The target was a DUF234 domain-containing protein from Euryarchaeota.

Target sequence: MGRWWHKGEEIDIVALNKETREIAIFECKWSRVDEKRAERILDSLKNKAPLLKWYNGKRKEYYGVVGKTIEGKENLREKGYLVFDLKDLESVSF

Starting minibinder sequence: QPSRRLRAFEIALRVAVKLAGEDGPTLRARVRADDDDDDRRVTVTVTVTTPNGRRWVIIITFYED

A model of the two together, with the target as the first chain:
Amino acid sequence: MGRWWHKGEEIDIVALNKETREIAIFECKWSRVDEKRAERILDSLKNKAPLLKWYNGKRKEYYGVVGKTIEGKENLREKGYLVFDLKDLESVSF
Amino acid sequence: QPSRRLRAFEIALRVAVKLAGEDGPTLRARVRADDDDDDRRVTVTVTVTTPNGRRWVIIITFYED
């Protein structure tokens, strides 16, 4: 069984930078995510953002998707979204 | 489940490295995991600090059966 590919599991990721008052909110879908589905996820995240009580109204917000494979990444990034799939994340070394 | 927590930690760390724009070996990371009694909700917190002191806190929430 795969690491993060248990279908139906939903993982919310919140990234905070206190120095810059930046918040990045991601949903993790460990599957193939086409551009339309990614946009629906991103829209849903915008609705979740106000529930995160951290400098509301005085912070910069980013919305993202983490997936196994994400289609349309170039277009989504041009719209200002953060998109990382397995290929992007595997380029990270420790 | 230990494997899900390890996976959440790995994703959080890799996301933190991507957000910081630094190489992974130059980052320092601290990890904490908390369980919610009622909801089977697990929260993994990863704090990543770059060599120049910039700091990202990554919080992953997921549900276990």
């Amino acid at each position: 069984m795969g690491r993060w590919w248990h279908k139906g599991e939903e993982i919310d990721i919140v990234a905070l930078n206190k120095e810059t008052r930046e918040i990045a909110i991601f949903e993790c879908k460990w599957s193939r995510v086409d551009e339309k589905r990614a946009e629906r996820i991103l829209d849903s995240l915008k609705n979740k953002a106000p529930l995160l009580k951290w400098y509301n109204g005085k912070r910069k917000e980013y919305y993202g998707v983490v997936g196994k494979t994400i289609e349309g990444k170039e277009n989504l990034r041009e719209k200002g979204y953060l998109v990382f799939d397995l290929k992007d994340l595997e380029s990270v070394s420790f | 489940q230990p494997s899900r927590r390890l996976r959440a930690f790995e994703i959080a760390l890799r996301v933190a490295v991507k957000l910081a724009g630094e190489d992974g070996p130059t980052l320092r990371a601290r990890v904490r995991a908390d369980d919610d009694d009622d909801d089977r909700r697990v929260t993994v917190t990863v704090t990543v600090t770059t060599p120049n002191g910039r700091r990202w806190v990554i919080i992953i929430t997921f549900y276990e059966d």

All structures and binding effects described here were predicted by computation, and none was measured in an experiment.

The first design carried G53A. Binder Gly53, in the third strand, only grazed target Glu19. Predicted affinity was lower, and the starting sequence remained the incumbent. The binder could no longer be placed reliably on the target, so there were no new contacts to interpret. Glycine can adopt backbone angles that are unfavorable for other residues, and this position may have depended on that freedom.

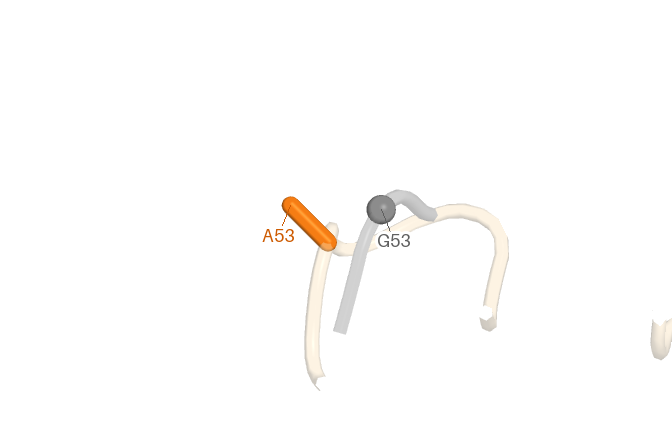
G53A, with no target residue near enough to draw; close-ups show the old side chain in gray, the new one in orange and target residues in blue. In every panel, a dashed line is a polar contact in that particular model; some don't hold up in repeat predictions, and the text doesn't count them.

Design 2 was A8Y+T61L. Binder Ala8, in the helix, had no consistent target contact, while Thr61, in the third strand, made a backbone hydrogen bond with target Asp12. The pair was predicted to be deleterious and was dropped. Again no dependable bound structure emerged. A bulky tyrosine could have crowded its surroundings, or leucine could have suited the strand less well than threonine, but the two effects could not be separated.

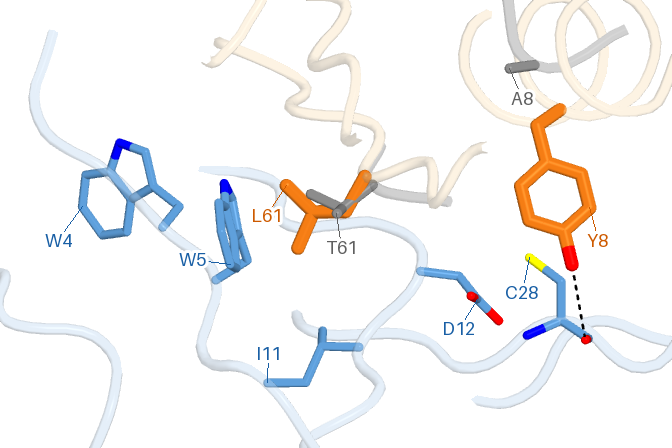
A8Y+T61L, with target Trp4, Trp5, Ile11, Asp12 and Cys28.

Design 3 made the replacement I58V in the binder's third strand, where Ile58 rested against target Ala15. Computed binding went up by a large margin, and this design became the incumbent. Val58 still lay against Ala15, so the contacts alone did not explain the gain. Valine keeps the branching that suits a strand but is a carbon smaller, which plausibly let the binder settle more comfortably against a tight part of the target.

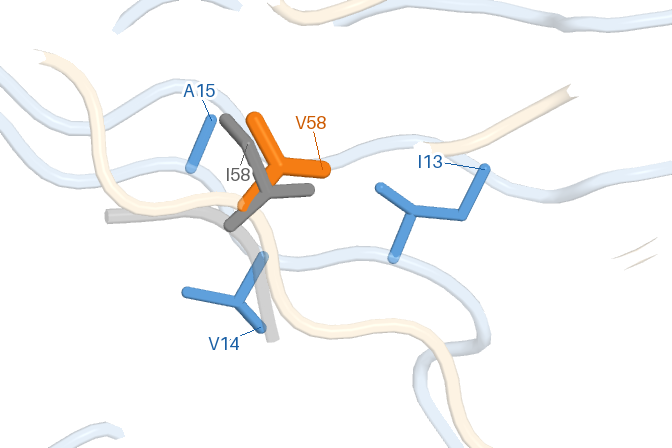
I58V, with target Ile13, Val14 and Ala15.

Further along that strand, design 4 introduced I60A. Binder Ile60 had been in contact with target Ile13. The replacement was predicted to be neutral, and the incumbent stayed. Ala60 only brushed target Asp12 and Ile13, which suggested that a large side chain here contributed little on balance.

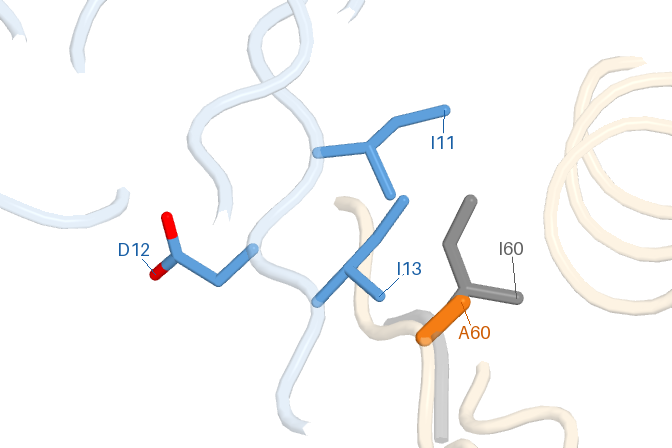
I60A, with target Ile11, Asp12 and Ile13.

Design 5 altered a binder loop with D23S+G24D. Asp23 had no regular partner on the target, whereas the Gly24 backbone was hydrogen-bonded to that of target Ser93. This design was expected to be a weaker binder and was set aside. Neither new residue engaged the target, and the binder shifted. Its Ile60 reached target Ile11, but its Val15, Pro25 and Val58 parted from target Phe84, Phe94 and Ala15, respectively. Losing the glycine may have reshaped the loop, although G24D was not tested alone.

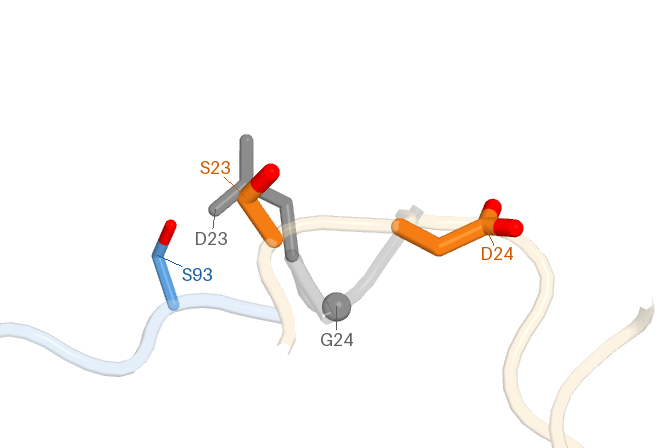
D23S+G24D, with target Ser93.

Design 6 combined V15F+R41H. Binder Val15, in the helix, sat against target Phe26 and Phe84, and Arg41, in the second strand, made no lasting contact. Predicted affinity was much lower, so neither replacement was kept. No trustworthy binding arrangement was found. A phenylalanine ring may have been too large for the space beside the target's aromatic residues, though a contribution from R41H could not be excluded.

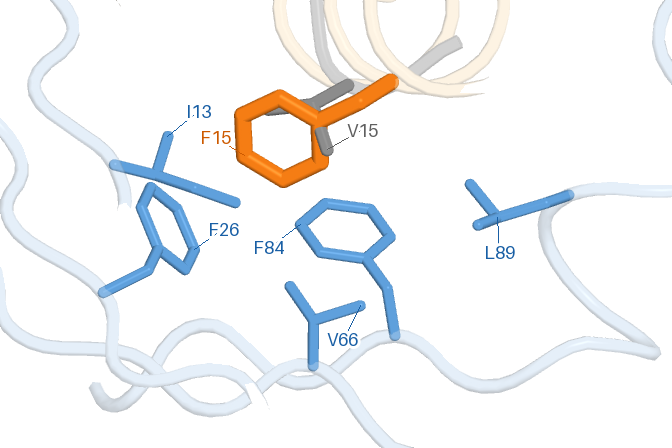
V15F, with target Ile13, Phe26, Val66, Phe84 and Leu89.

Design 7 was V15I+K18I, both in the binder's helix. Val15 touched target Phe26 and Phe84. Lys18 lay along target Phe84, Asp88 and Val92 and formed hydrogen bonds with Ser91 and the Asp88 backbone. The pair was predicted to be beneficial and joined I58V in the incumbent. Ile15 kept its aromatic partners and also reached target Ile13, while Ile18 retained Phe84 and Val92 without the hydrogen bonds. Fuller coverage of this hydrophobic patch probably outweighed the lost polar contacts, but each replacement's share was unknown.

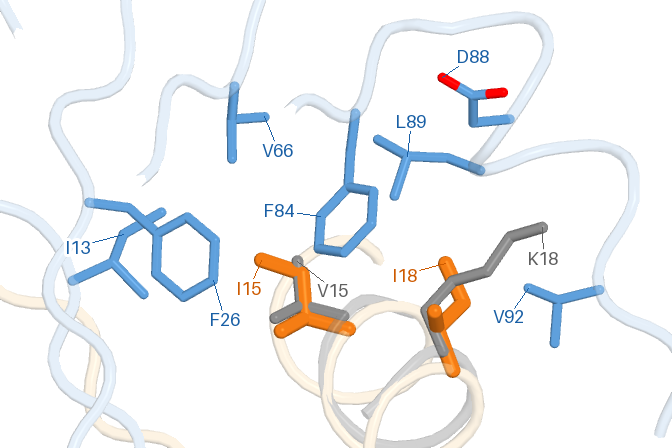
V15I+K18I, with target Ile13, Phe26, Val66, Phe84, Asp88, Leu89 and Val92.

Design 8 carried R4K near the start of the binder's helix, where Arg4 had no persistent target contact. Computed binding was essentially unchanged, and the replacement was not adopted. Lys4 formed a salt bridge with target Glu9. Exposed charge pairs often yield little because both partners are already well solvated by water, which may have applied here.

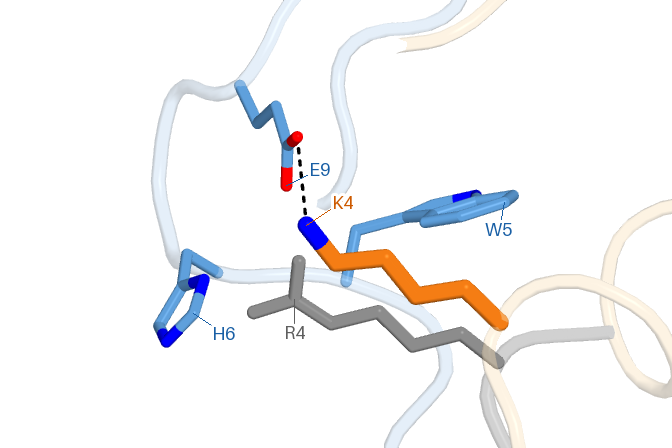
R4K, with target Trp5, His6 and Glu9.

In design 9, the replacements were T43W+R55I. Binder Thr43, in the second strand, did not regularly meet the target, and Arg55, in the third, lightly touched target Leu16, Asn17 and Glu19. The combination was expected to hurt, leaving the incumbent in place. Trp43 leaned against target Trp5, and Ile55 kept faint contact with Leu16 and Asn17. Hydrophobic groups at the rim may have been too exposed to pay off, but the contacts gave no clear cause.

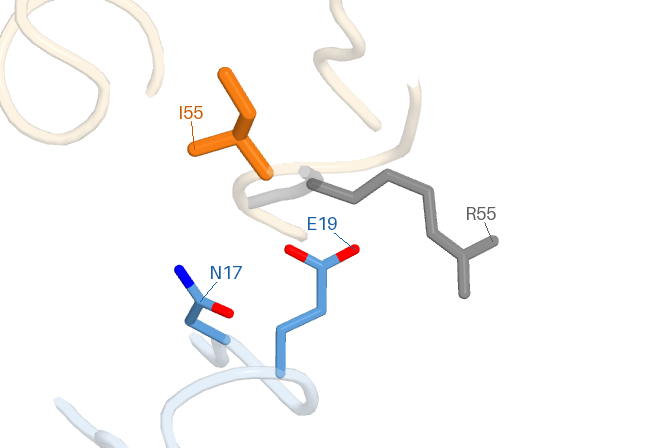
R55I, with target Asn17 and Glu19.

Design 10 introduced V57T at a binder residue whose backbone was hydrogen-bonded to that of target Leu16. Predicted affinity stayed about level, and valine was retained. Thr57 made the same bond. Threonine resembles valine in shape and also suits strands, so it probably left the pairing undisturbed.

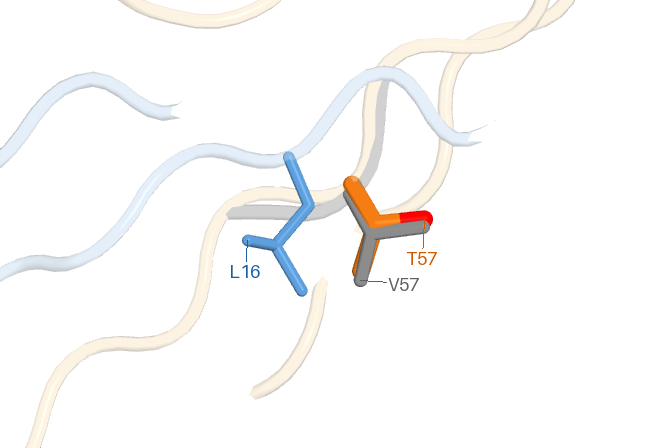
V57T, with target Leu16.

Design 11 made the loop replacement L27I, where binder Leu27 had no stable contact with the target. It was predicted to be neutral and was not carried forward. Ile27 also stayed clear of the target. Elsewhere, target Phe94 exchanged binder Pro25 for Val17, and binder Tyr63 lost its hydrogen bond and packing with target Glu10. These changes may have been minor or may have offset one another.

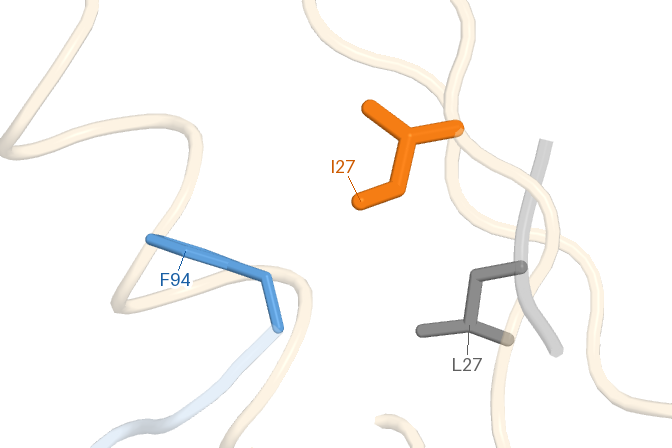
L27I, with the old binder laid onto the new pose and target Phe94 drawn.

Design 12 was D36E+G53H. Binder Asp36, in the first strand, lacked a consistent partner, and Gly53 just reached target Glu19. Computed binding went down, and the incumbent stood. Glu36 gained no partner and His53 only skimmed Glu19, so the contacts did not account for the loss. Together with G53A, the result hinted at a backbone preference for glycine, though D36E could also have mattered.

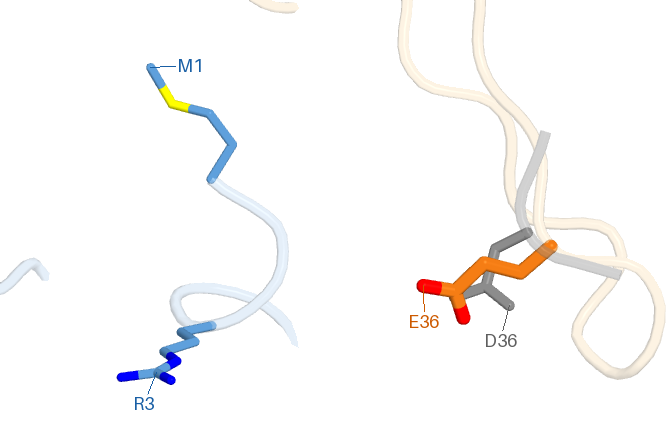
D36E, with target Met1 and Arg3.

Design 13 paired I18T+P25E. Binder Ile18 lay against target Phe84 and Val92, and Pro25, in the loop, against target Phe94. The design was expected to be a weaker binder and was discarded. Thr18 held only Phe84, and Glu25 had no regular contact. Binder Arg14 lost Phe94 and its hydrogen bond to the target Leu89 backbone, and binder Val17 lost Val92. New contacts, from binder Phe9 to Phe94 and from binder Ile11 to target Val66 and Leu89, apparently did not compensate. The more polar pair likely made a poorer surface for the target's hydrophobic tail.

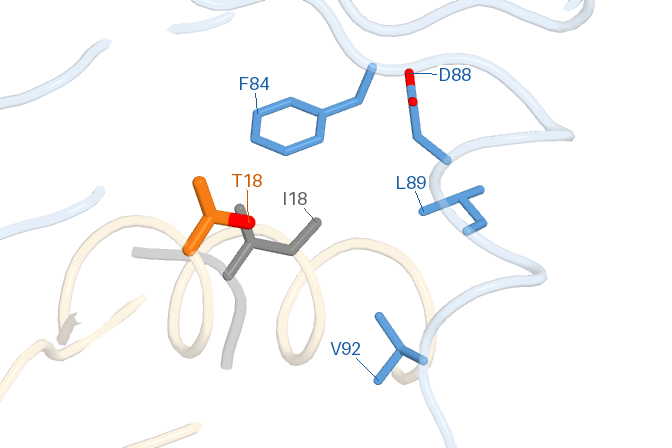
I18T, with target Phe84, Asp88, Leu89 and Val92.

Design 14 reversed two binder charges with D39R+R55E. Asp39, in a loop, had no sustained contact, and Arg55 lay at the fringe of target Leu16, Asn17 and Glu19. The pair was expected neither to help nor to hurt, and the incumbent was unchanged. Arg39 remained unengaged, and Glu55 kept the same glancing contacts. This suggested that Arg55 had not been supplying an important attraction to Glu19.

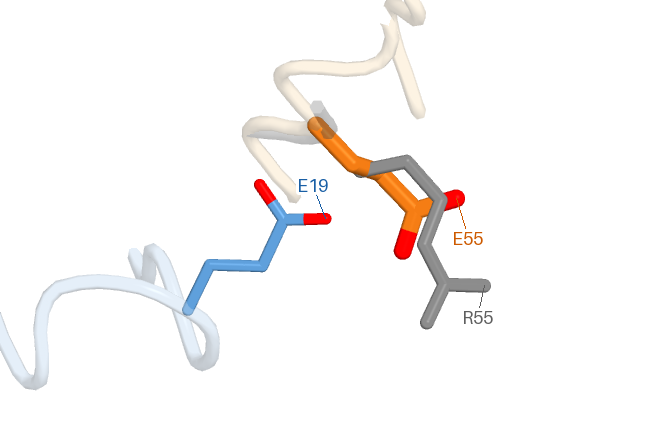
R55E, with target Glu19.

Design 15 carried I60L, at the binder residue resting on target Ile13. Computed binding hardly moved, so isoleucine stayed. Leu60 touched the same target residue. As with I60A, the position appeared tolerant of different nonpolar side chains.

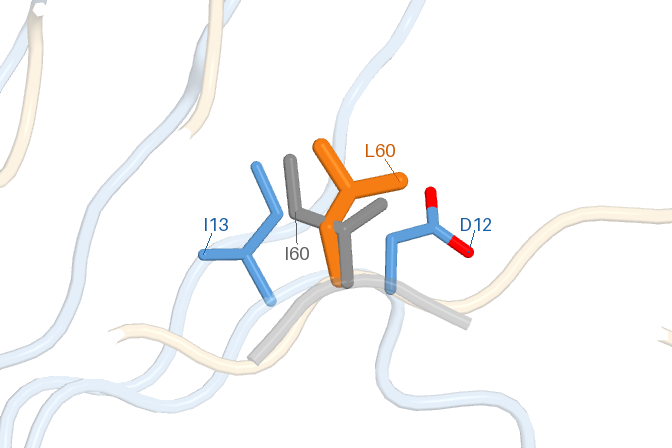
I60L, with target Asp12 and Ile13.

Design 16 combined R4K+R55E. In the incumbent, Arg4 had no steady partner, and Arg55 made only light contact with target Leu16, Asn17 and Glu19. Predicted affinity was higher, and this design became the incumbent. Lys4 grazed target Trp5, Glu55 kept the light contacts, and binder Tyr63 lost its interactions with target Glu10. None of this explained the gain. R4K alone and R55E alongside D39R had both been predicted to be neutral, so neither could take individual credit.

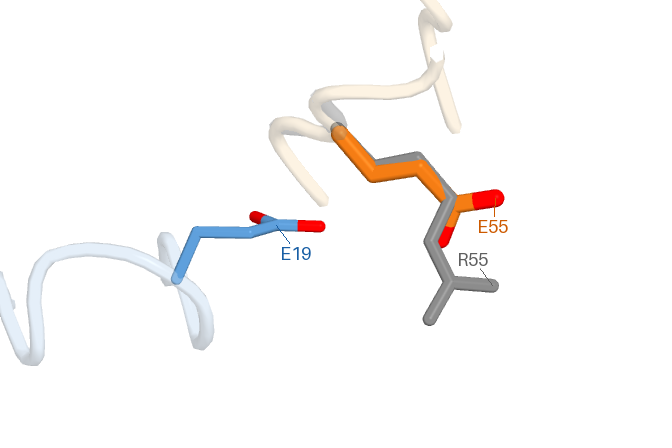
R55E, with target Glu19.

Design 17 was L27I+V57T. Binder Leu27 did not consistently touch the target, and Val57 paired through its backbone with target Leu16. Together the replacements were predicted to be deleterious, and they were not kept. Ile27 stayed unengaged and Thr57 preserved the backbone bond, while binder Pro25 lost target Phe94. That contact had also disappeared with L27I alone, at no predicted cost. Small penalties may have added up, or the newer incumbent may have been less tolerant.

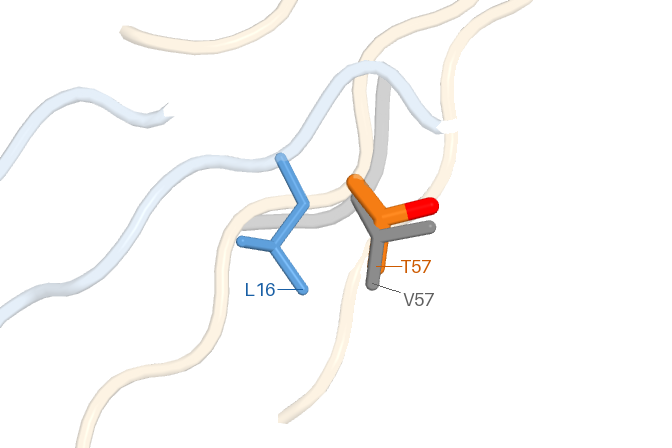
V57T, with target Leu16.

Design 18 carried D23S+L27I, at two binder loop residues without lasting target contacts. Computed binding went down, and the incumbent was retained. Ser23 brushed target Ser93, and Ile27 found no partner. Binder Pro25 again parted from target Phe94, and binder Arg41 came near the similarly charged target Arg3. An altered loop and some charge repulsion were plausible causes, but neither was isolated.

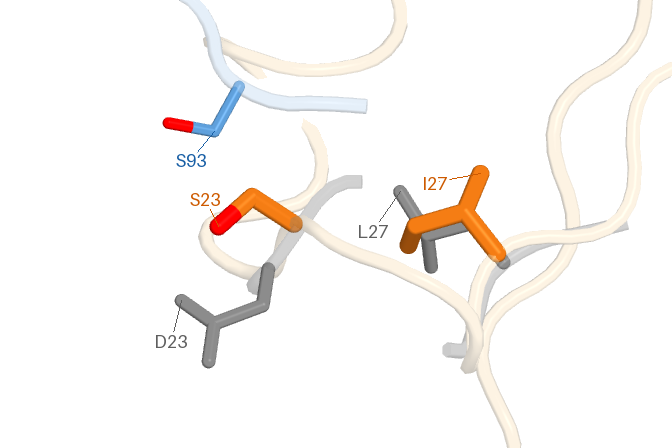
D23S+L27I, with target Ser93.

The best overall was design 16, carrying R4K+V15I+K18I+R55E+I58V. It was expected to be a much stronger binder than the starting sequence, and its interface was modelled with confidence.

Final sequence: QPSKRLRAFEIALRIAVILAGEDGPTLRARVRADDDDDDRRVTVTVTVTTPNGREWVVIITFYED

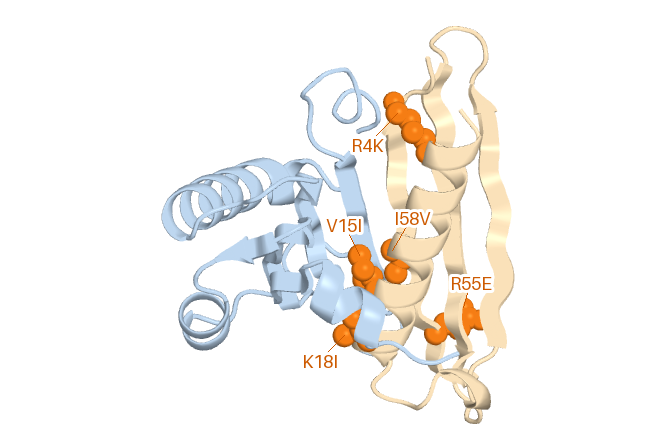
The whole final complex, with the target in pale blue, the binder in pale orange and the side chains that differ from the start as orange spheres.

The predictions favored a binder that paired a strand with the target's sheet and covered the neighboring hydrophobic patch with a helix. In the strand, binder Val57, Ile59 and Thr61 made backbone hydrogen bonds with target Leu16, Val14 and Asp12, while binder Trp56 lay over target Ala15, Leu16, Asn17 and Glu22. The clearest preference was for valine over the larger isoleucine at binder position 58, opposite Ala15. Position 60 accepted alanine, leucine or isoleucine.

In the helix, the predictions favored branched hydrophobic side chains at binder positions 15 and 18, where a pair of isoleucines covered target Ile13, Phe26, Phe84 and Val92. Binder Leu13, Arg14 and Val17, with Pro25 from the loop, held the target's tail around Val92 and Phe94, and Arg14 also bonded to the target Leu89 backbone. At the rim, binder Lys4 and Glu55 were favored together, for no evident structural reason.

The predictions argued against replacing binder Gly53. Less certainly, because the replacements came in pairs, they also disfavored an aromatic ring at position 15, polar residues at 18 and 25, changes to the loop at 23 and 24, and hydrophobic residues at 43 and 55. An extra peripheral contact was not enough to raise predicted affinity, and replacements that seemed neutral separately did not always stay neutral when combined.